# A minibinder against cyanobacterial DNA polymerase subunit beta

A tyrosine on a helix near the target's N terminus marked the site, lying against a phenylalanine and a leucine of the starting 63-residue minibinder. The target was DNA polymerase subunit beta from Cyanobacteriota, possibly a single domain of it. All structures and changes in binding described here were predicted, and none was measured.

Target sequence: MTTEISDRTSNESHYRQIYHRLGTTPEQLAQFCQRWQIVELSLFGSILRDDFNMNSDVDLLVTFKPNHSWGLEFIQMREQLSTLFNRPVDLMTRQSIINSPNILRRENILDSAEVIYVQKLEFILSQES

Starting binder: SEKEIEREIKRIAERLAEKLKEEYKGKKPMFVFVPVKLKGETYLLFFAIDEKGEVTPLWWGKQ

A model of the two together, with the target as the first chain:
């Protein structure tokens, strides 16, 4: 009876730690991503490690909906994320890392990144209602 | 009623968890947000998937 709960508690503990470190909620993060047409957001760097501390930045990889163009808005987006997380934010597109000539940095970032937001584009269950 | 909506959301979440488990088998841990349309309204469901493929519904809200 009691053994069935252990795995759910472990999963919940990991995700609670991530959002605690971020200082936000899934609802707030989703609202932000929808406002900025983000389809995928990933963490990397110290926030995923035990050496994360009060001086640490939040390092992010972002993917936008197709045909999105960002210029000066990228700076505004980074500032808004910094306010949301109450920490400096280092914001990069996933494509810019894929295109990076620094092979070791590219592999390290891409292999370690943890997706914290991805929105399935469409799912409808109207027949079930 | 809100109770009826909540009951249906939980039922849908359980079915989606099984589908996500199969779809994301062998993938890195991640958070997945799934929009669901129920009775003319859109709700956003939030799932966590661990490295073993275990899918946990964590949160839902009206959009």
């Amino acid at each position: 009876m009691t053994t069935e709960i252990s795995d759910r508690t472990s999963n919940e503990s990991h995700y609670r730690q991530i959002y605690h470190r971020l200082g936000t909620t899934p609802e707030q993060l989703a609202q932000f991503c929808q406002r900025w047409q983000i389809v995928e957001l990933s963490l990397f760097g110290s926030i995923l490690r035990d050496d994360f501390n009060m001086n640490s930045d939040v390092d992010l990889l972002v993917t936008f909906k197709p045909n999105h163009s960002w210029g000066l808005e990228f700076i505004q987006m980074r500032e808004q994320l910094s306010t949301l997380f109450n920490r400096p934010v280092d914001l990069m597109t996933r494509q810019s890392i894929i295109n990076s000539p620094n092979i070791l940095r590219r592999e390290n970032i891409l292999d370690s990144a943890e997706v914290i937001y991805v929105q399935k584009l469409e799912f409808i269950l109207s027949q079930e209602s | 009623s809100e109770k009826e909506i909540e009951r249906e959301i939980k039922r849908i979440a359980e079915r989606l968890a099984e589908k996500l488990k199969e779809e994301y088998k062998g993938k890195k841990p991640m958070f997945v947000f799934v929009p669901v349309k129920l009775k003319g309204e859109t709700y956003l469901l939030f799932f966590a998937i661990d490295e073993k493929g275990e899918v946990t519904p964590l949160w839902w809200g009206k959009q």

That tyrosine was target Tyr15. Beside it, the binder's first strand paired with the target strand running through Val115, Val118 and Lys120, while the binder's helix rested against target Phe123 and Leu125. Each variant carried one substitution in the parent, meaning the best design at that point.

## The helix and second strand

Changing binder Ile12 to Glu had a neutral predicted effect, and the parent was kept. The isoleucine, on the helix, had touched target Leu125, whereas glutamate found no lasting partner. That hydrophobic contact therefore seemed dispensable.

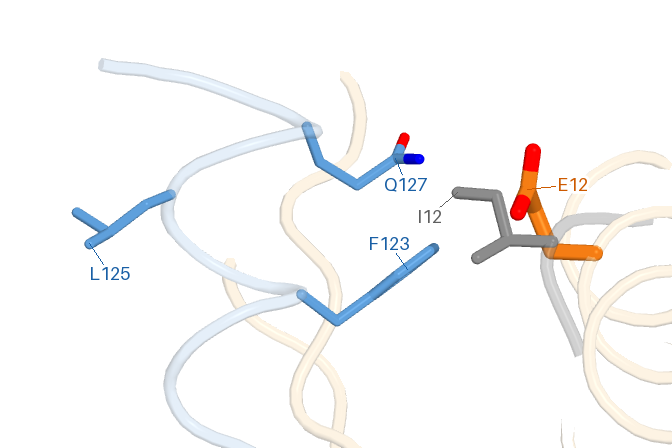
Binder Ile12 to Glu near target Phe123, Leu125 and Gln127, with the old side chain in gray, the new one in orange and target residues in blue. Only one of the repeated predictions is pictured each time, with dashes for its possible hydrogen bonds; the text follows the consensus of the predictions, so the two can differ.

Binder Ala48 to Lys was computed to be unfavorable. The alanine sat in the second strand without a consistent target contact, and the lysine variant could not be placed reliably on the target. A long, charged side chain may have been hard to accommodate where a methyl group had been.

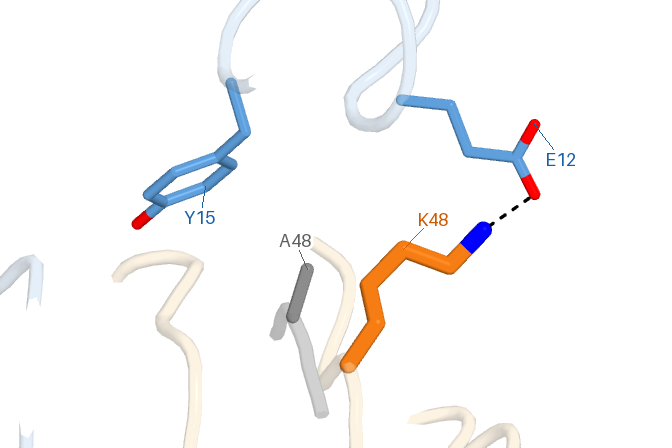
Binder Ala48 to Lys, with target Glu12 and Tyr15.

## The paired strand

With Met30 changed to Ile, the binder underperformed in silico. Methionine had lain against target Val115 at the start of the first strand, but the variant gave no trustworthy binding geometry. Branching close to the backbone possibly fitted less well than methionine's flexible chain.

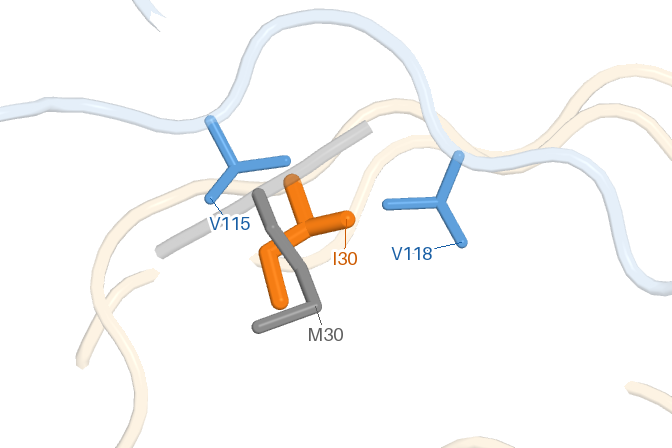
Binder Met30 to Ile beside target Val115 and Val118.

Binder Pro35 to Asn performed about like the parent in silico and was not adopted. Proline had rested on target Lys120, and asparagine leaned on target Glu122 instead. This end of the strand apparently tolerated either a rigid ring or a small polar group.

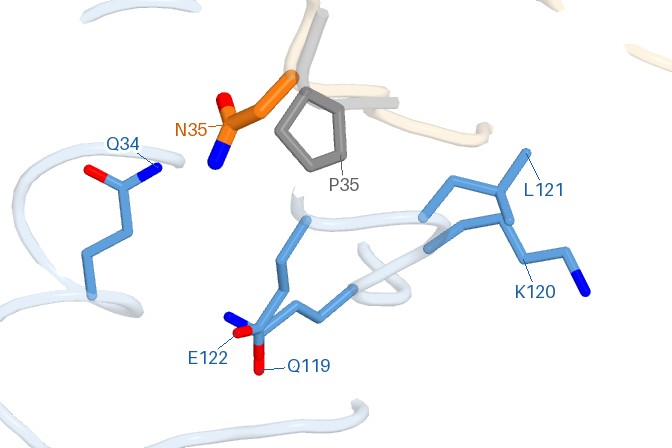
Binder Pro35 to Asn among target Gln119, Lys120 and Glu122.

The predicted effect of binder Phe33 to Trp was negative. Phenylalanine had nestled against target Pro26, Ala30 and Tyr117 while its backbone hydrogen-bonded to target Val118 and Lys120. No dependable arrangement emerged with tryptophan, suggesting that the larger ring could not fit while the strands stayed paired.

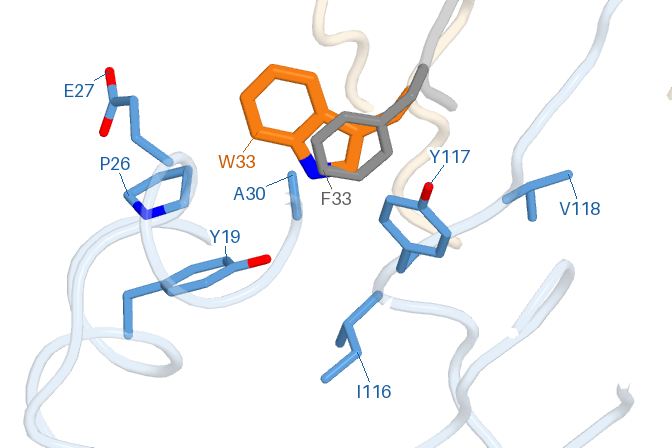
Binder Phe33 to Trp, with target Pro26, Ala30, Tyr117 and Val118.

## Hydrophobic contacts of the helix and sheet

Binder Ile12 to Leu was computed to be neutral, leaving the parent in place. The variant's position on the target was uncertain, so it was unclear whether leucine preserved the contact with target Leu125. Neither a charged nor a hydrophobic replacement had made much difference here.

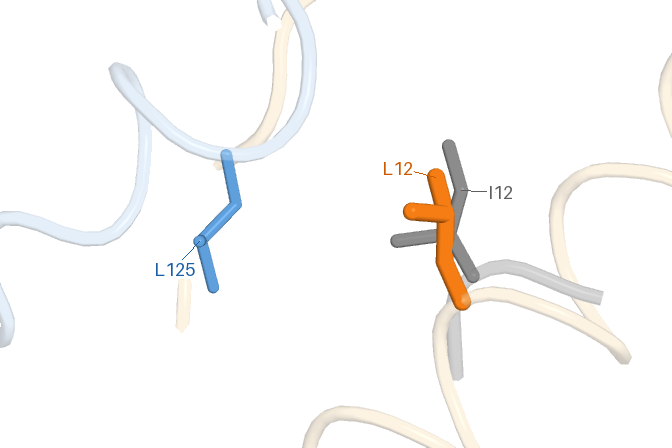
Binder Ile12 to Leu next to target Leu125.

Shortening binder Leu44 to Ala had no appreciable predicted effect and was not carried forward. This second-strand leucine had only grazed target Ala30 and Gln34, and alanine made no persistent contact. The binder shifted, with its Pro29 replacing its Met30 against target Val115 and its Lys27 bonding to the target backbone at Leu110 and Ala113. Gains and losses may have balanced.

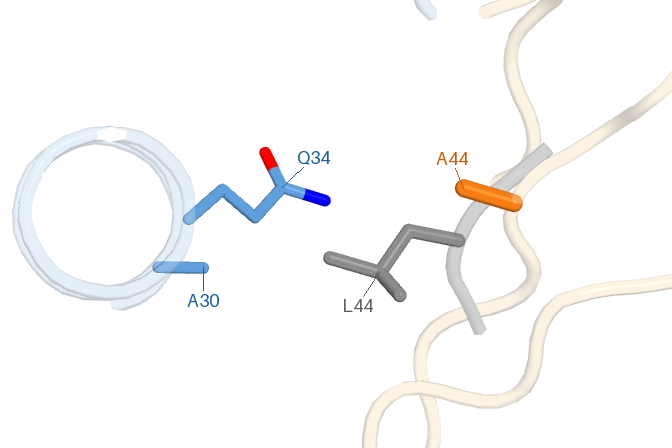
Binder Leu44 to Ala near target Ala30 and Gln34.

The variant with binder Phe31 changed to Leu roughly matched the parent in silico and was set aside. Leucine retained the ring's contacts with target Tyr15, Tyr19 and Ile116, but lost target Ile18 and the backbone pairing with target Val115. New contacts, including a hydrogen bond from the backbone of binder Met30 to target Tyr15, perhaps compensated.

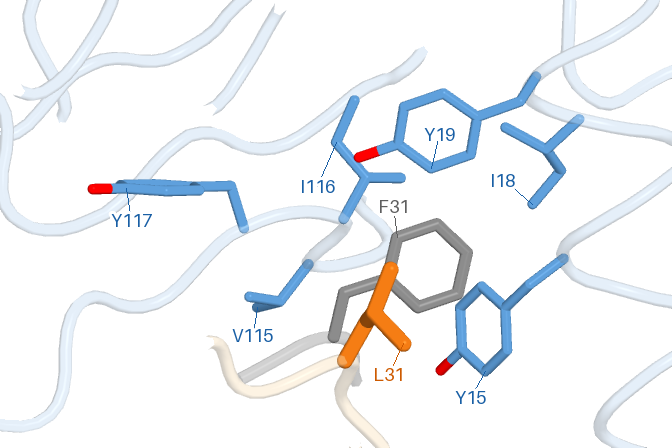
Binder Phe31 to Leu among target Tyr15, Ile18, Tyr19 and Ile116.

## Around target Asn11

Binder Thr56 to Lys underperformed in silico. The threonine, in the third strand, had both touched and hydrogen-bonded to target Asn11, whereas the lysine variant had no well-defined placement. A short hydroxyl-bearing side chain probably suited this close approach better than a long cationic one.

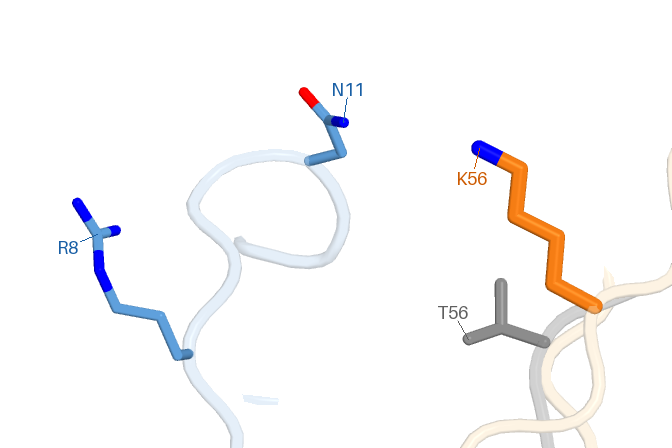
Binder Thr56 to Lys, with target Arg8 and Asn11.

For binder Pro29 to Arg, the predicted effect was strongly positive, and this variant became the parent. Proline, in the loop before the first strand, had only brushed target Glu114 and Val115. Arginine hydrogen-bonded to target Ser10 and Asn11 and lay against target His14 and Glu114. Its length and hydrogen-bond donors plausibly let it span the polar patch between the target's helix and strand, with its charge complementing the glutamate. Binder Phe31 also gained contact with target His14, while binder Ile12 and Asp50 lost target Leu125 and Asn11, respectively.

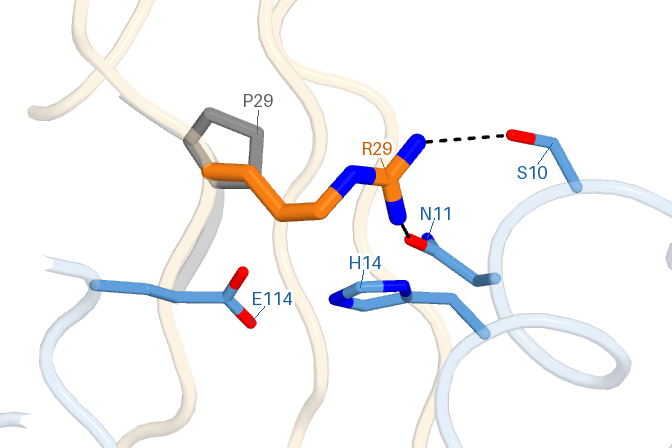
Binder Pro29 to Arg, with target Ser10, Asn11, His14 and Glu114.

## The face of the sheet

Binder Gly61 to Ala was computed to be unfavorable relative to the new parent. Neither residue at this third-strand position had a stable contact with the target, so the contacts did not explain the result.

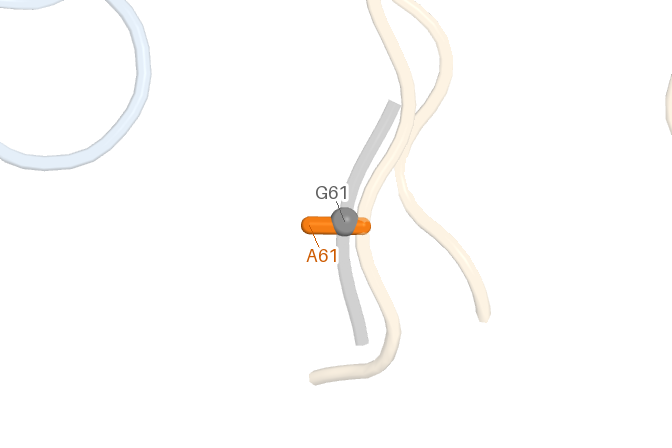
Binder Gly61 to Ala, with no target residue near enough to be drawn.

Changing binder Phe46 to Met gave a variant that outperformed the parent in silico, and Met46 was carried forward alongside Arg29. From the second strand, both side chains touched target Tyr15, Tyr19 and Pro26, and a hydrogen bond between binder Tyr24 and target Lys120 was lost. The contacts alone did not account for the gain, although flexible methionine may have conformed better to the target's rings.

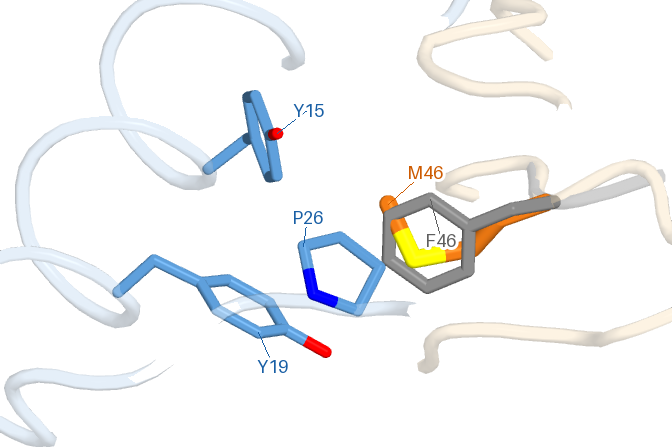
Binder Phe46 to Met against target Tyr15, Tyr19 and Pro26.

Binder Phe31 to Leu, made in the parent carrying Arg29 and Met46, had a strongly negative predicted effect. Leucine kept target Tyr15 and Ile116 and added Tyr19, but gave up target His14 and Ile18. The binder moved, and its Arg29 lost the hydrogen bonds to target Ser10 and Asn11 as well as the contact with target Glu114. Since the same substitution had been neutral in the starting design, the aromatic ring probably mattered by holding the binder where the arginine could reach its partners.

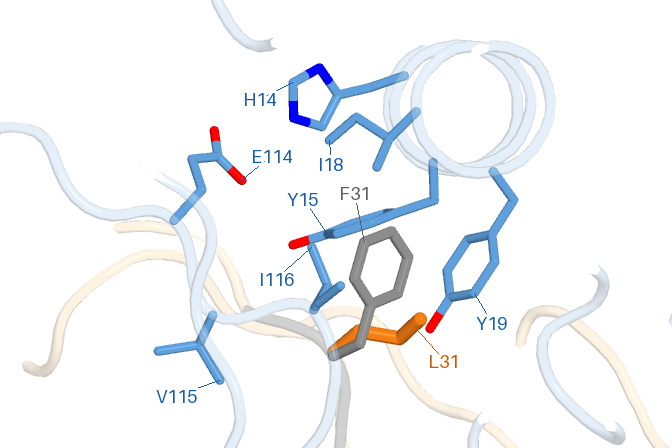
Binder Phe31 to Leu, with target His14, Tyr15, Ile18 and Glu114.

## The helix surface and the entry to the paired strand

Binder Arg11 to Leu was computed to be neutral and was not retained. Neither side chain engaged the target consistently from this helix position, which fitted the lack of response to removing the charge.

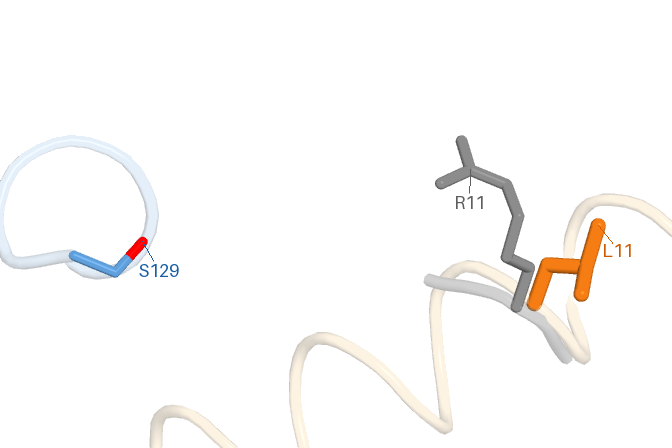
Binder Arg11 to Leu, with target Ser129.

With Met30 changed to Phe, the binder underperformed by a wide margin in silico. Phenylalanine still touched target Val115, and binder Tyr24 gained a contact with target Lys120, so the contacts offered no clear cause. Together with the isoleucine result, this suggested that the position needed a slender, adaptable side chain and that hydrophobicity alone was insufficient.

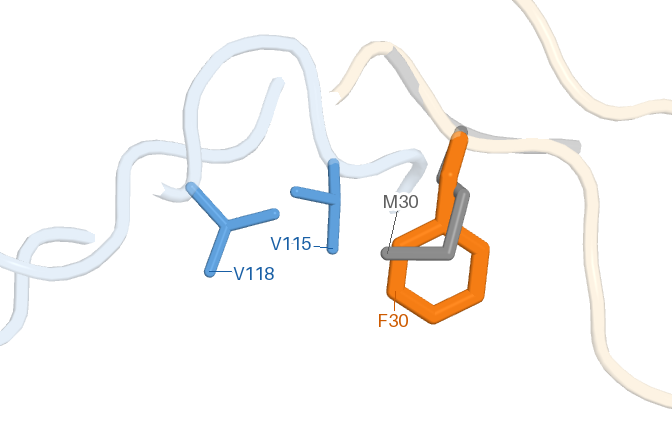
Binder Met30 to Phe beside target Val115 and Val118.

The predicted effect of binder Glu6 to Gln was negligible, and the parent stood. Both residues lacked a regular target partner at this early helix position. Farther along, binder Leu16 exchanged target Phe123 for Ile124, one hydrophobic neighbor for another.

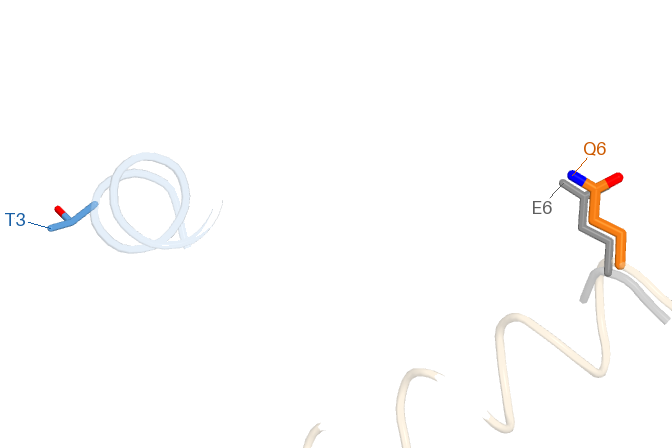
Binder Glu6 to Gln, with target Thr3.

Binder Lys28 to Glu was computed to be unfavorable. The loop lysine had hydrogen-bonded to the target backbone at Leu110, Asp111 and Ala113, and glutamate held none of these. Carbonyl oxygens exposed at the end of a helix generally suit a positively charged donor, so a carboxylate was probably mismatched there.

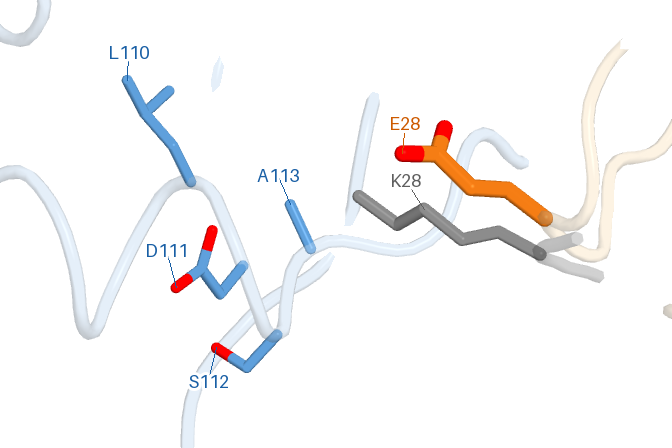
Binder Lys28 to Glu near target Leu110, Asp111, Ser112 and Ala113.

## The whole interface

The best design combined Pro29 to Arg with Phe46 to Met. It far outperformed the starting binder in silico, and its interface was predicted with confidence.

Final binder: SEKEIEREIKRIAERLAEKLKEEYKGKKRMFVFVPVKLKGETYLLMFAIDEKGEVTPLWWGKQ

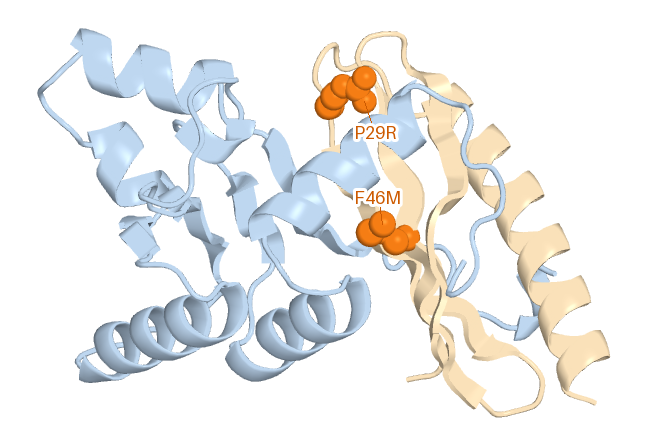
The final complex, with the target in pale blue, the binder in pale orange and the substituted binder side chains Arg29 and Met46 as orange spheres.

The predictions favored a binder strand paired with target Val115 through Lys120 and supported by closely fitted hydrophobic side chains. These were a flexible Met30 on target Val115, an aromatic Phe31 against target His14, Tyr15 and Ile18, and Phe33 against target Pro26, Ala30 and Tyr117. At binder position 46, facing target Tyr15, Tyr19 and Pro26, methionine was preferred to phenylalanine.

At the polar edge, the predictions favored long, positively charged donors in the binder's loop: Lys28 for the target backbone around Leu110, and Arg29 for target Ser10, Asn11 and Glu114. A short polar Thr56 on the binder also suited target Asn11. Binder positions 6, 11, 12, 35 and 44 were indifferent to the substitutions tried.

The binder changes to avoid, according to the predictions, were an acid at 28, a branched or aromatic residue at 30, leucine at 31 once Arg29 and Met46 were present, a larger ring at 33, lysine at 48 or 56, and alanine in place of Gly61.